# A nanobody against L-dopachrome isomerase, residue by residue

A methionine at the very start of the chain lies within the site considered here on the target, L-dopachrome isomerase from Gigasporaceae. The binder is a nanobody of 125 residues, numbered sequentially like the target and not by an antibody scheme. None of these designs has been made or tested, so structures and binding effects alike are computed predictions.

Target sequence: MPSVEVKTNVKVPDKITFLQALTDKGAEILNKPKEYMQIILEDEVAMTFAGTSDPTFCVNIFSRNSFSNLSKNTEMSQEFSKFIEEKLCIPPNRGYFFLKDPGEHRCGWNNKTFP

Starting binder sequence: QVQLQESGGGLVQAGGSLRLSCAASGGTSSIDAVGWFRQAPGKEREFVAASLWNGRFTYYADSVRGRFTISRDNAKNTVYLEMNSLKPEDTAVYYCAAIDIPNDDFDDPRYYGFWGQGTQVTVSS

Predicted complex (target, then binder):
Amino acid sequence: MPSVEVKTNVKVPDKITFLQALTDKGAEILNKPKEYMQIILEDEVAMTFAGTSDPTFCVNIFSRNSFSNLSKNTEMSQEFSKFIEEKLCIPPNRGYFFLKDPGEHRCGWNNKTFP
Amino acid sequence: QVQLQESGGGLVQAGGSLRLSCAASGGTSSIDAVGWFRQAPGKEREFVAASLWNGRFTYYADSVRGRFTISRDNAKNTVYLEMNSLKPEDTAVYYCAAIDIPNDDFDDPRYYGFWGQGTQVTVSS
Repeated sequence: MPSVEVKTNVKVPDKITFLQALTDKGAEILNKPKEYMQIILEDEVAMTFAGTSDPTFCVNIFSRNSFSNLSKNTEMSQEFSKFIEEKLCIPPNRGYFFLKDPGEHRCGWNNKTFP
Repeated sequence: QVQLQESGGGLVQAGGSLRLSCAASGGTSSIDAVGWFRQAPGKEREFVAASLWNGRFTYYADSVRGRFTISRDNAKNTVYLEMNSLKPEDTAVYYCAAIDIPNDDFDDPRYYGFWGQGTQVTVSS
């Protein structure tokens, strides 16, 4: 069950449109149903990257069984970078994407964990 | 209890086409997704394709992508696997299976709680 967490120091004026766009794009990139996606946006966060407060981002991408193929991981990072650059005008070298597999029985939902 | 019945298997020449059906009955409102798996003699059960019950998401094994299509007839509680450009390697017993508790690991047979009896597909060269 995927969750994508975006932190940035830029302002996102239409947050709902951003959340919906990343729901669609994230589901496409991760090859997961968009009905299972969670998107969290924190904008105007106090952040630095490489010693400056110029526009930056930090993105945490949680998805079970999605990150075992290292070359596909690179492709996914590139696709998420394109989304961030298009929507936030932040270059790919100004933030990190963290690809995180929580593992079996480490994602809780509806009083249970996913096997 | 959900029950699944496959049909449409048979003998077909390489390059040919076949459509499998999976009819679902008994408690179908609890189905989250339906998948197709196949098993050749002496091999492990292999994932083929899956669809959410609502039809809005499909997922395919790389070996069948572009040749096979999973679809659903909303009125009949039936899921189809349209198999085109068939190869001898596609010869197997094909099973349909259902997920009744949401799980996005569609290619793992352990998460499918209900299984059909299987239908034989034989592709001759």

The site consists mostly of loops. The binder's second recognition loop, CDR2, covers target Asn31, Lys32 and Pro33 and reaches Glu35 in the adjoining helix, while CDR1 meets target Tyr36. CDR3 places Asp104 against target Met1, with salt bridges to Lys32 and Arg64, and also extends to target Asn65, Glu104, Trp109 and Pro115. Each mutant is built on the best design so far and compared with it.

## Beside target Trp109 and Glu35

Pro102Leu replaces a CDR3 proline that rests against target Trp109. The mutant is predicted to bind less strongly than the starting design. Leucine still touches Trp109, so the contacts do not explain the loss. Proline's ring restricts the backbone, and one inference is that this helps hold CDR3 in shape.

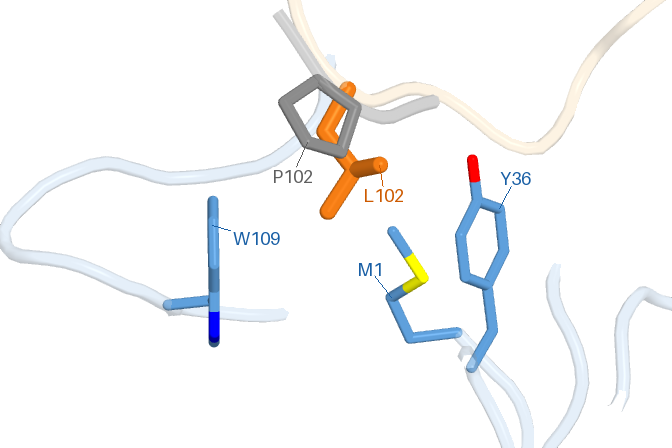
Pro102Leu beside target Met1, Tyr36 and Trp109, with the old side chain in gray, the new one in orange and the target's residues in blue. Dashes in these pictures mark polar contacts in a single prediction; the text goes by what most predictions agree on, which may be fewer bonds.

Asn54Val changes a CDR2 asparagine that only grazes target Glu35. When it is introduced, predicted binding declines sharply. The binder can no longer be placed reliably on the target. So faint a contact hardly accounts for this, but asparagine readily adopts turn conformations that valine disfavors, and its amide can donate hydrogen bonds.

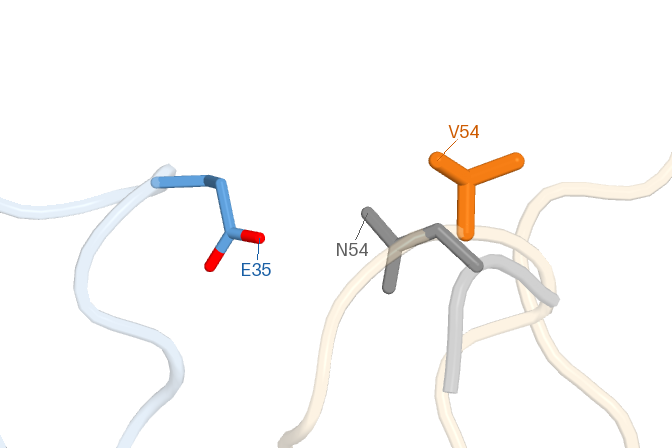
Asn54Val laid onto the earlier design's pose, near target Glu35.

Asn54Asp puts a carboxylate in place of the same amide at the fringe of target Glu35. This is predicted to make the binder far less potent at binding, and again no dependable binding arrangement emerges. Aspartate keeps asparagine's shape but brings negative charge toward a glutamate. Like valine, it lacks a side-chain hydrogen-bond donor, which may be their shared weakness.

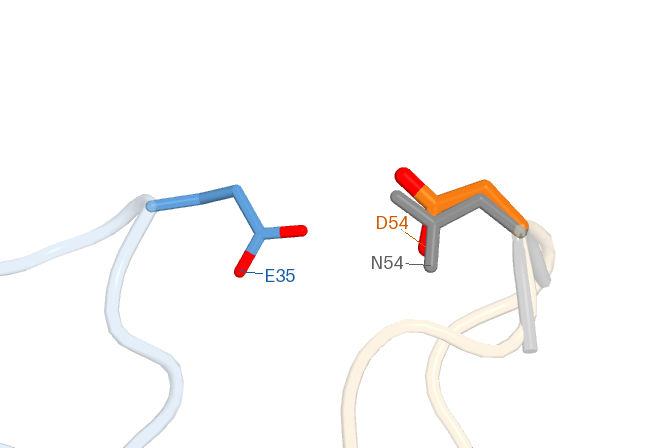
Asn54Asp overlaid on the earlier design's pose, with target Glu35.

Pro102Thr gives the binder a small polar residue where proline meets target Trp109. The complex is expected to be much looser than that of the starting design. The binder's modelled position is too uncertain to read contacts from. Threonine presumably gives up the backbone restraint, as leucine does, while offering less nonpolar surface in return.

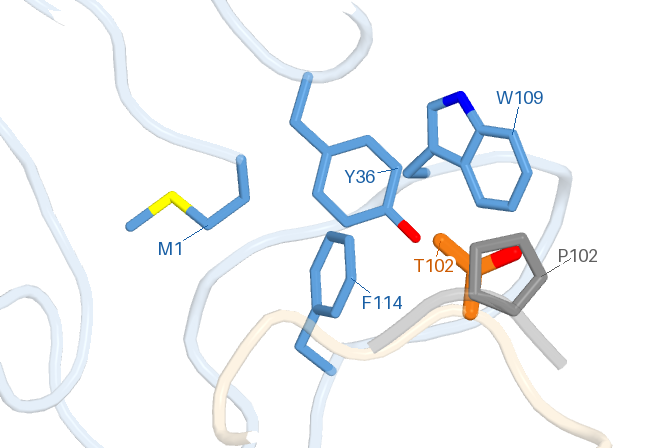
Pro102Thr among target Met1, Tyr36, Trp109 and Phe114.

## The target's Arg64 and Asn65 loop

Asp105Val alters a CDR3 aspartate that lies against target Asn65 and hydrogen-bonds to it. The mutation produces a predicted gain in binding and is carried forward. Valine gives up the hydrogen bond but fits against both Arg64 and Asn65 of the target. Stripping water from a carboxylate is costly, and the old bond may not repay that cost. Valine can instead use the nonpolar surface that even an arginine offers along its stem.

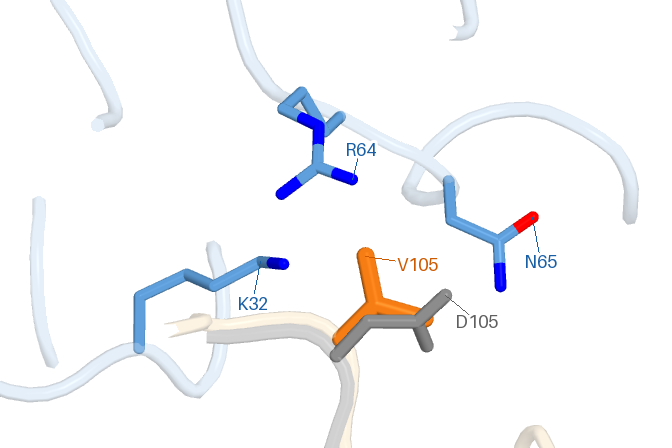
Asp105Val with target Lys32, Arg64 and Asn65.

## Target Pro33 and Glu104

Leu52Ile rearranges a CDR2 side chain that, in the Val105 design, touches target Pro33 and Glu35. With it in place, the binder is predicted to fall far short of the best design so far. No trustworthy placement is found for the mutant. The two residues are isomers, but isoleucine branches closer to the backbone, so the position seems to demand a particular shape as well as hydrophobicity.

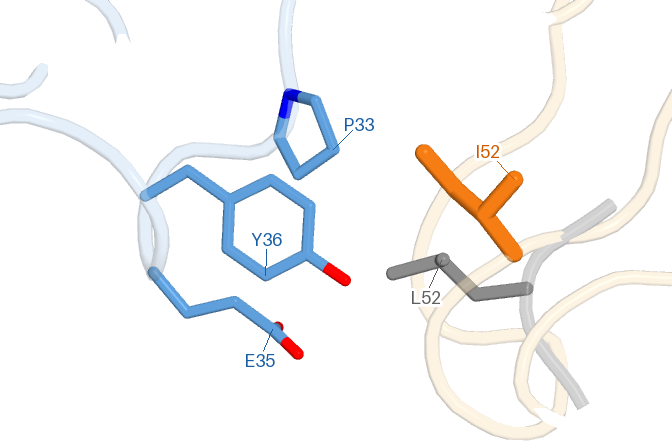
Leu52Ile laid onto the earlier design's pose, beside target Pro33, Glu35 and Tyr36.

Phe106Val shrinks the CDR3 residue whose ring leans on target Pro33. This mutant is predicted to bind much less strongly, and its position on the target is left unresolved. Aromatic faces associate well with proline rings, and valine is probably too short to supply an equivalent surface.

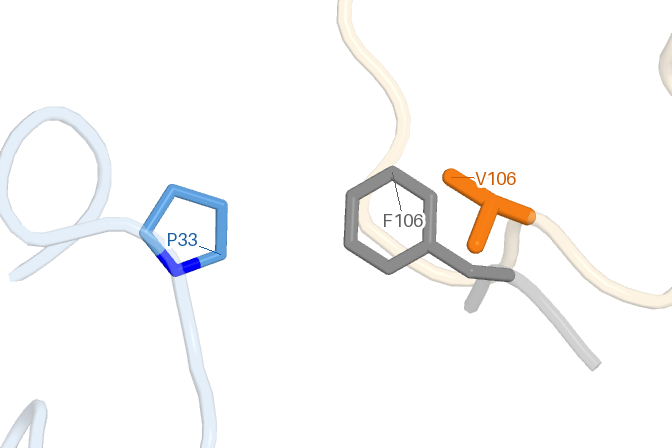
Phe106Val next to target Pro33.

Arg110Asn replaces the CDR3 arginine that forms a salt bridge with target Glu104. When it enters the best design so far, computed binding declines. Asparagine makes no lasting contact with the target, and binder Tyr111 loses its hydrogen bond to the backbone of target Pro115. Binder Leu52 gains contact with target Tyr36, and binder Asp104 gains a hydrogen bond to the target's Met1 backbone, but these apparently do not compensate. Reaching Glu104 likely takes a long, positively charged side chain.

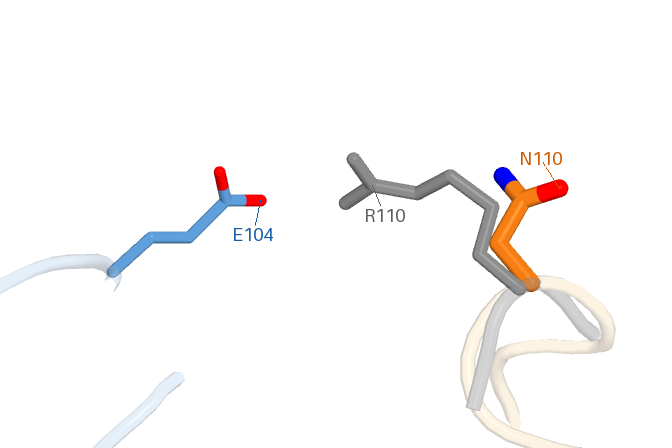
Arg110Asn and target Glu104.

Phe106Asp puts a short acid in place of the binder's ring against target Pro33. It is expected to render the binder far weaker. As with valine, the model settles on no reliable complex. That both a small nonpolar residue and a charged one fare so poorly points to the missing ring as the common cause.

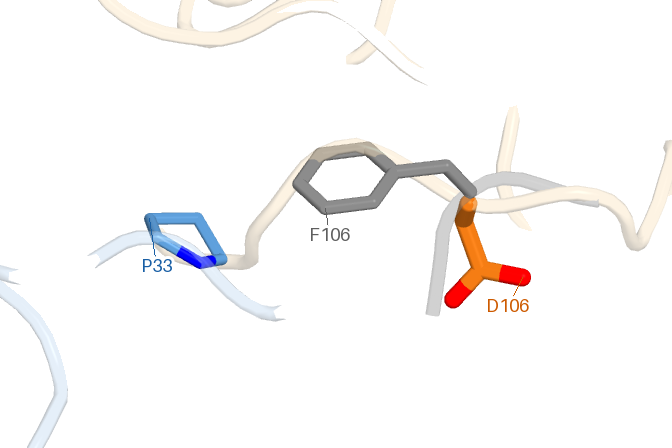
Phe106Asp superimposed on the earlier design's pose, with target Pro33.

## The target's C-terminal end and Asn31

Asn103Trp enlarges a CDR3 residue that hydrogen-bonds to target Arg64. The mutant is predicted to be tighter than the best design so far, and Trp103 is kept alongside Val105. The indole lies against target Arg64, Phe114 and Pro115. Binder Leu52 and Pro102 also pick up contact with target Tyr36, and binder Asp104 gains the hydrogen bond to the target's Met1 backbone.

There are costs: binder Asp32 loses its hydrogen bond to target Tyr36, binder Asp104 its salt bridge to target Arg64, and binder Tyr111 its hydrogen bond to the target's Pro115 backbone. A broad ring suits arginine, phenylalanine and proline alike, and the added packing plausibly outweighs the lost polar links.

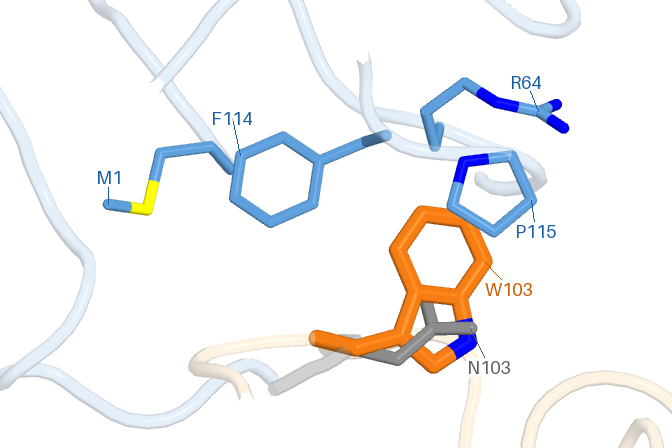
Asn103Trp among target Met1, Arg64, Phe114 and Pro115.

Tyr59His changes the CDR2 tyrosine that sits against target Asn31. It produces a loss in predicted binding. Histidine forms a hydrogen bond to Asn31 in place of the tyrosine's packing. Because water competes for such bonds, this one may be worth less than the cover given by the larger ring.

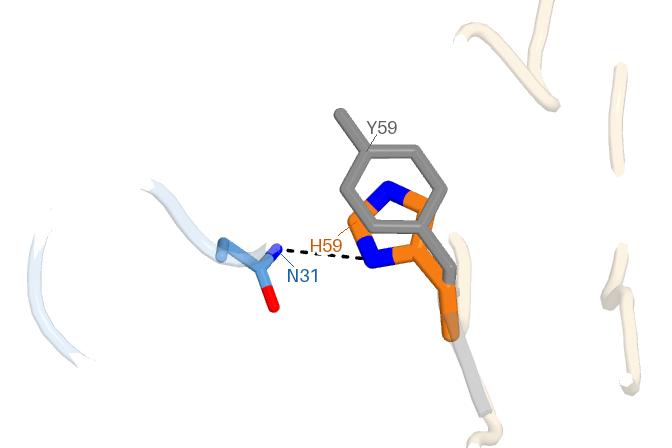
Tyr59His beside target Asn31.

## CDR3 over target Trp109, Phe114 and Pro115

Pro102Glu replaces the binder proline that now touches both Tyr36 and Trp109 of the target. With glutamate in place, the binder is predicted to underperform the best design so far by a wide margin. Glutamate keeps the Trp109 contact but loses Tyr36. Elsewhere, binder Asp32 regains its hydrogen bond to target Tyr36, and binder Ile101 meets target Pro115. A charge beside aromatic residues, together with a less restrained loop, probably costs more than these contacts return.

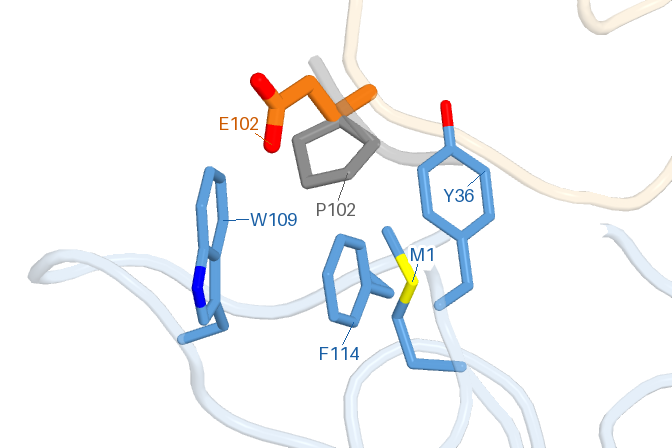
Pro102Glu with target Met1, Tyr36, Trp109 and Phe114.

Pro102Tyr offers an aromatic ring to the proline's same partners, target Tyr36 and Trp109. This mutant is expected to bind less strongly. Tyrosine keeps both and adds target Phe114, so wider contact does not ensure a better design. Leucine and tyrosine do less harm here than threonine and glutamate, which suggests that nonpolar surface partly offsets the loss of proline's backbone geometry.

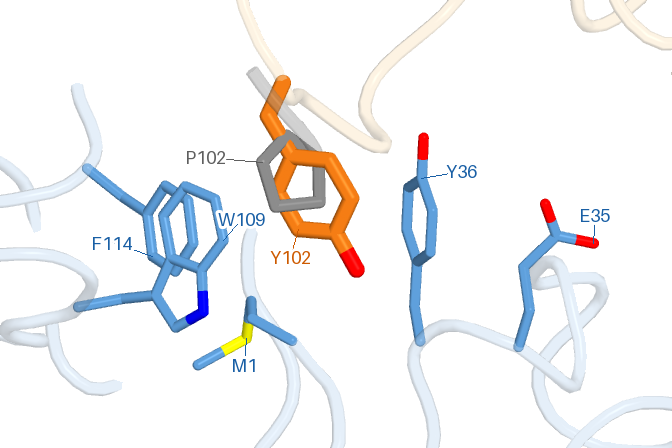
Pro102Tyr surrounded by target Met1, Glu35, Tyr36, Trp109 and Phe114.

Ile101Phe changes the neighboring CDR3 residue, which contacts target Phe114. When it is introduced, modelled binding improves, and Phe101 joins Trp103 and Val105 in the best design so far. The new ring rests on target Pro115 instead, and binder Asp32 recovers its hydrogen bond to target Tyr36. The gain may come from pairing an aromatic ring with proline, from the restored bond, or from both.

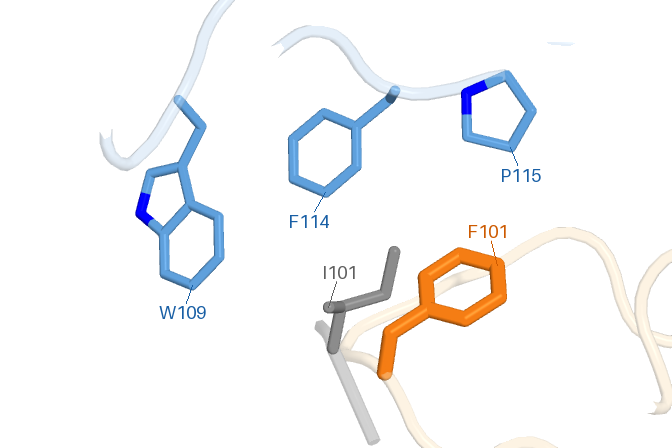
Ile101Phe near target Trp109, Phe114 and Pro115.

Trp103Phe trims the binder ring that spans target Arg64, Phe114 and Pro115. It leaves the binder neither more nor less potent in predicted binding, so Trp103 stays. Phenylalanine keeps Phe114 and Pro115 but lets go of Arg64. The useful feature at this position therefore seems to be aromatic cover of the target's last two residues.

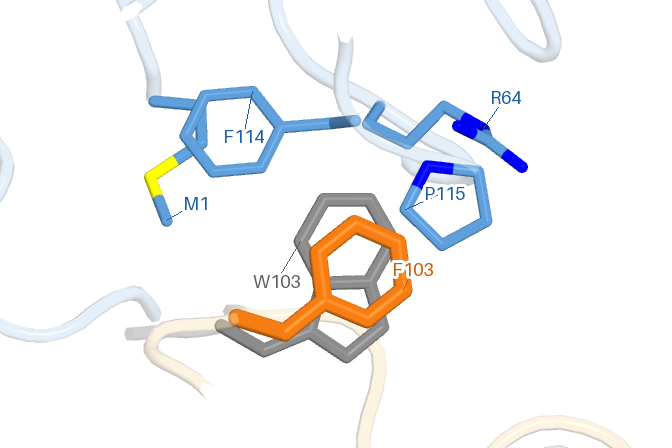
Trp103Phe with target Met1, Arg64, Phe114 and Pro115.

## CDR2 and CDR1 along target Asn31 to Tyr36

Phe57Trp enlarges the CDR2 ring lying across target Asn31, Lys32 and Pro33. The mutant is predicted to be far looser than the best design so far. Tryptophan touches the same residues, so the contacts leave the loss unexplained. The bulkier indole may fit only with some strain in the loop.

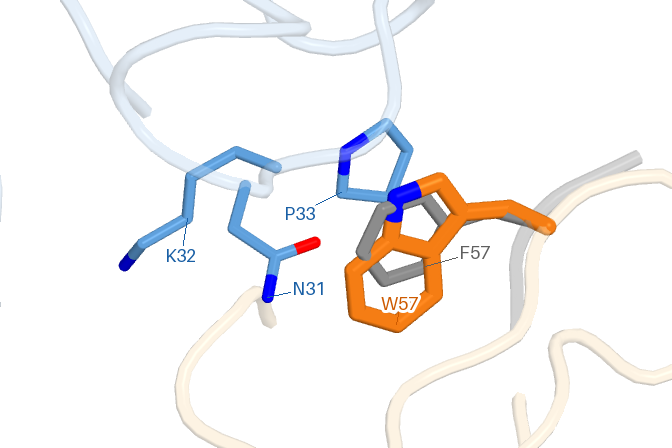
Phe57Trp against target Asn31, Lys32 and Pro33.

Arg56Lys swaps one positive CDR2 residue for another. The arginine forms a salt bridge with target Glu35 in the starting design but by now only brushes it. The mutation produces no net change in predicted binding and is not kept. Lysine is just as marginal a partner for Glu35, consistent with a peripheral position where either residue serves.

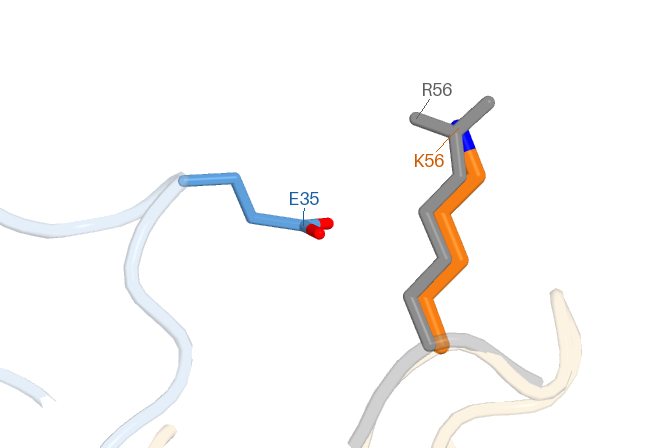
Arg56Lys near target Glu35.

Asp32Asn removes the charge from the CDR1 residue that hydrogen-bonds to target Tyr36. With asparagine in place, the binder is expected to match the best design so far, and Asp32 remains. The hydrogen bond survives, which suggests that the tyrosine is served equally well by a neutral polar partner.

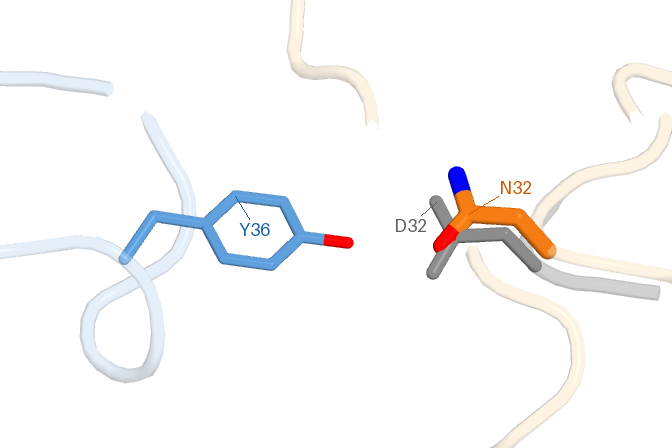
Asp32Asn beside target Tyr36.

## The interface as a whole

The best design overall is Ile101Phe/Asn103Trp/Asp105Val, with all its mutations in CDR3. It is predicted to bind far better than the starting design, and its interface is modelled with confidence.

Final binder sequence: QVQLQESGGGLVQAGGSLRLSCAASGGTSSIDAVGWFRQAPGKEREFVAASLWNGRFTYYADSVRGRFTISRDNAKNTVYLEMNSLKPEDTAVYYCAAIDFPWDVFDDPRYYGFWGQGTQVTVSS

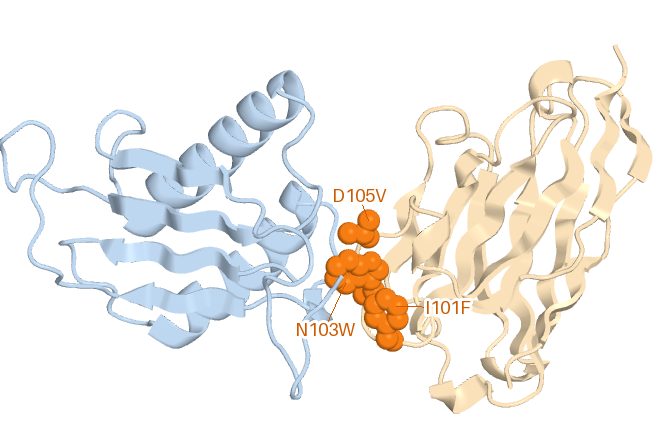
The whole final complex, with the target in pale blue, the binder in pale orange and the Ile101Phe/Asn103Trp/Asp105Val side chains as orange spheres.

The predictions favor a CDR3 that brings aromatic and nonpolar surface to the target's loops. That means phenylalanine at binder position 101 against target Pro115, tryptophan or phenylalanine at 103 over target Phe114 and Pro115, and valine at 105 beside target Arg64 and Asn65. At binder position 102, facing target Tyr36 and Trp109, proline is preferred to every replacement tried. Around target Pro33, the predictions favor the particular shapes of binder Leu52, Phe57 and Phe106, with Tyr59 covering target Asn31.

Among the binder's polar residues, they favor keeping Arg110 opposite target Glu104, and Asn54, which hydrogen-bonds to target Glu35 in the final model. Binder Asp104 engages target Met1, Lys32 and Tyr36 and looks central, although no mutant tests it. There is latitude for aspartate or asparagine at binder position 32, and for arginine or lysine at 56.

The changes to avoid in the binder, on these predictions, are removing the ring at 106, enlarging it at 57, shrinking it at 59, moving the branch at 52, and giving up the amide at 54, the proline at 102 or the salt bridge at 110. Acidic replacements at 54, 102 and 106 are all strongly disfavored.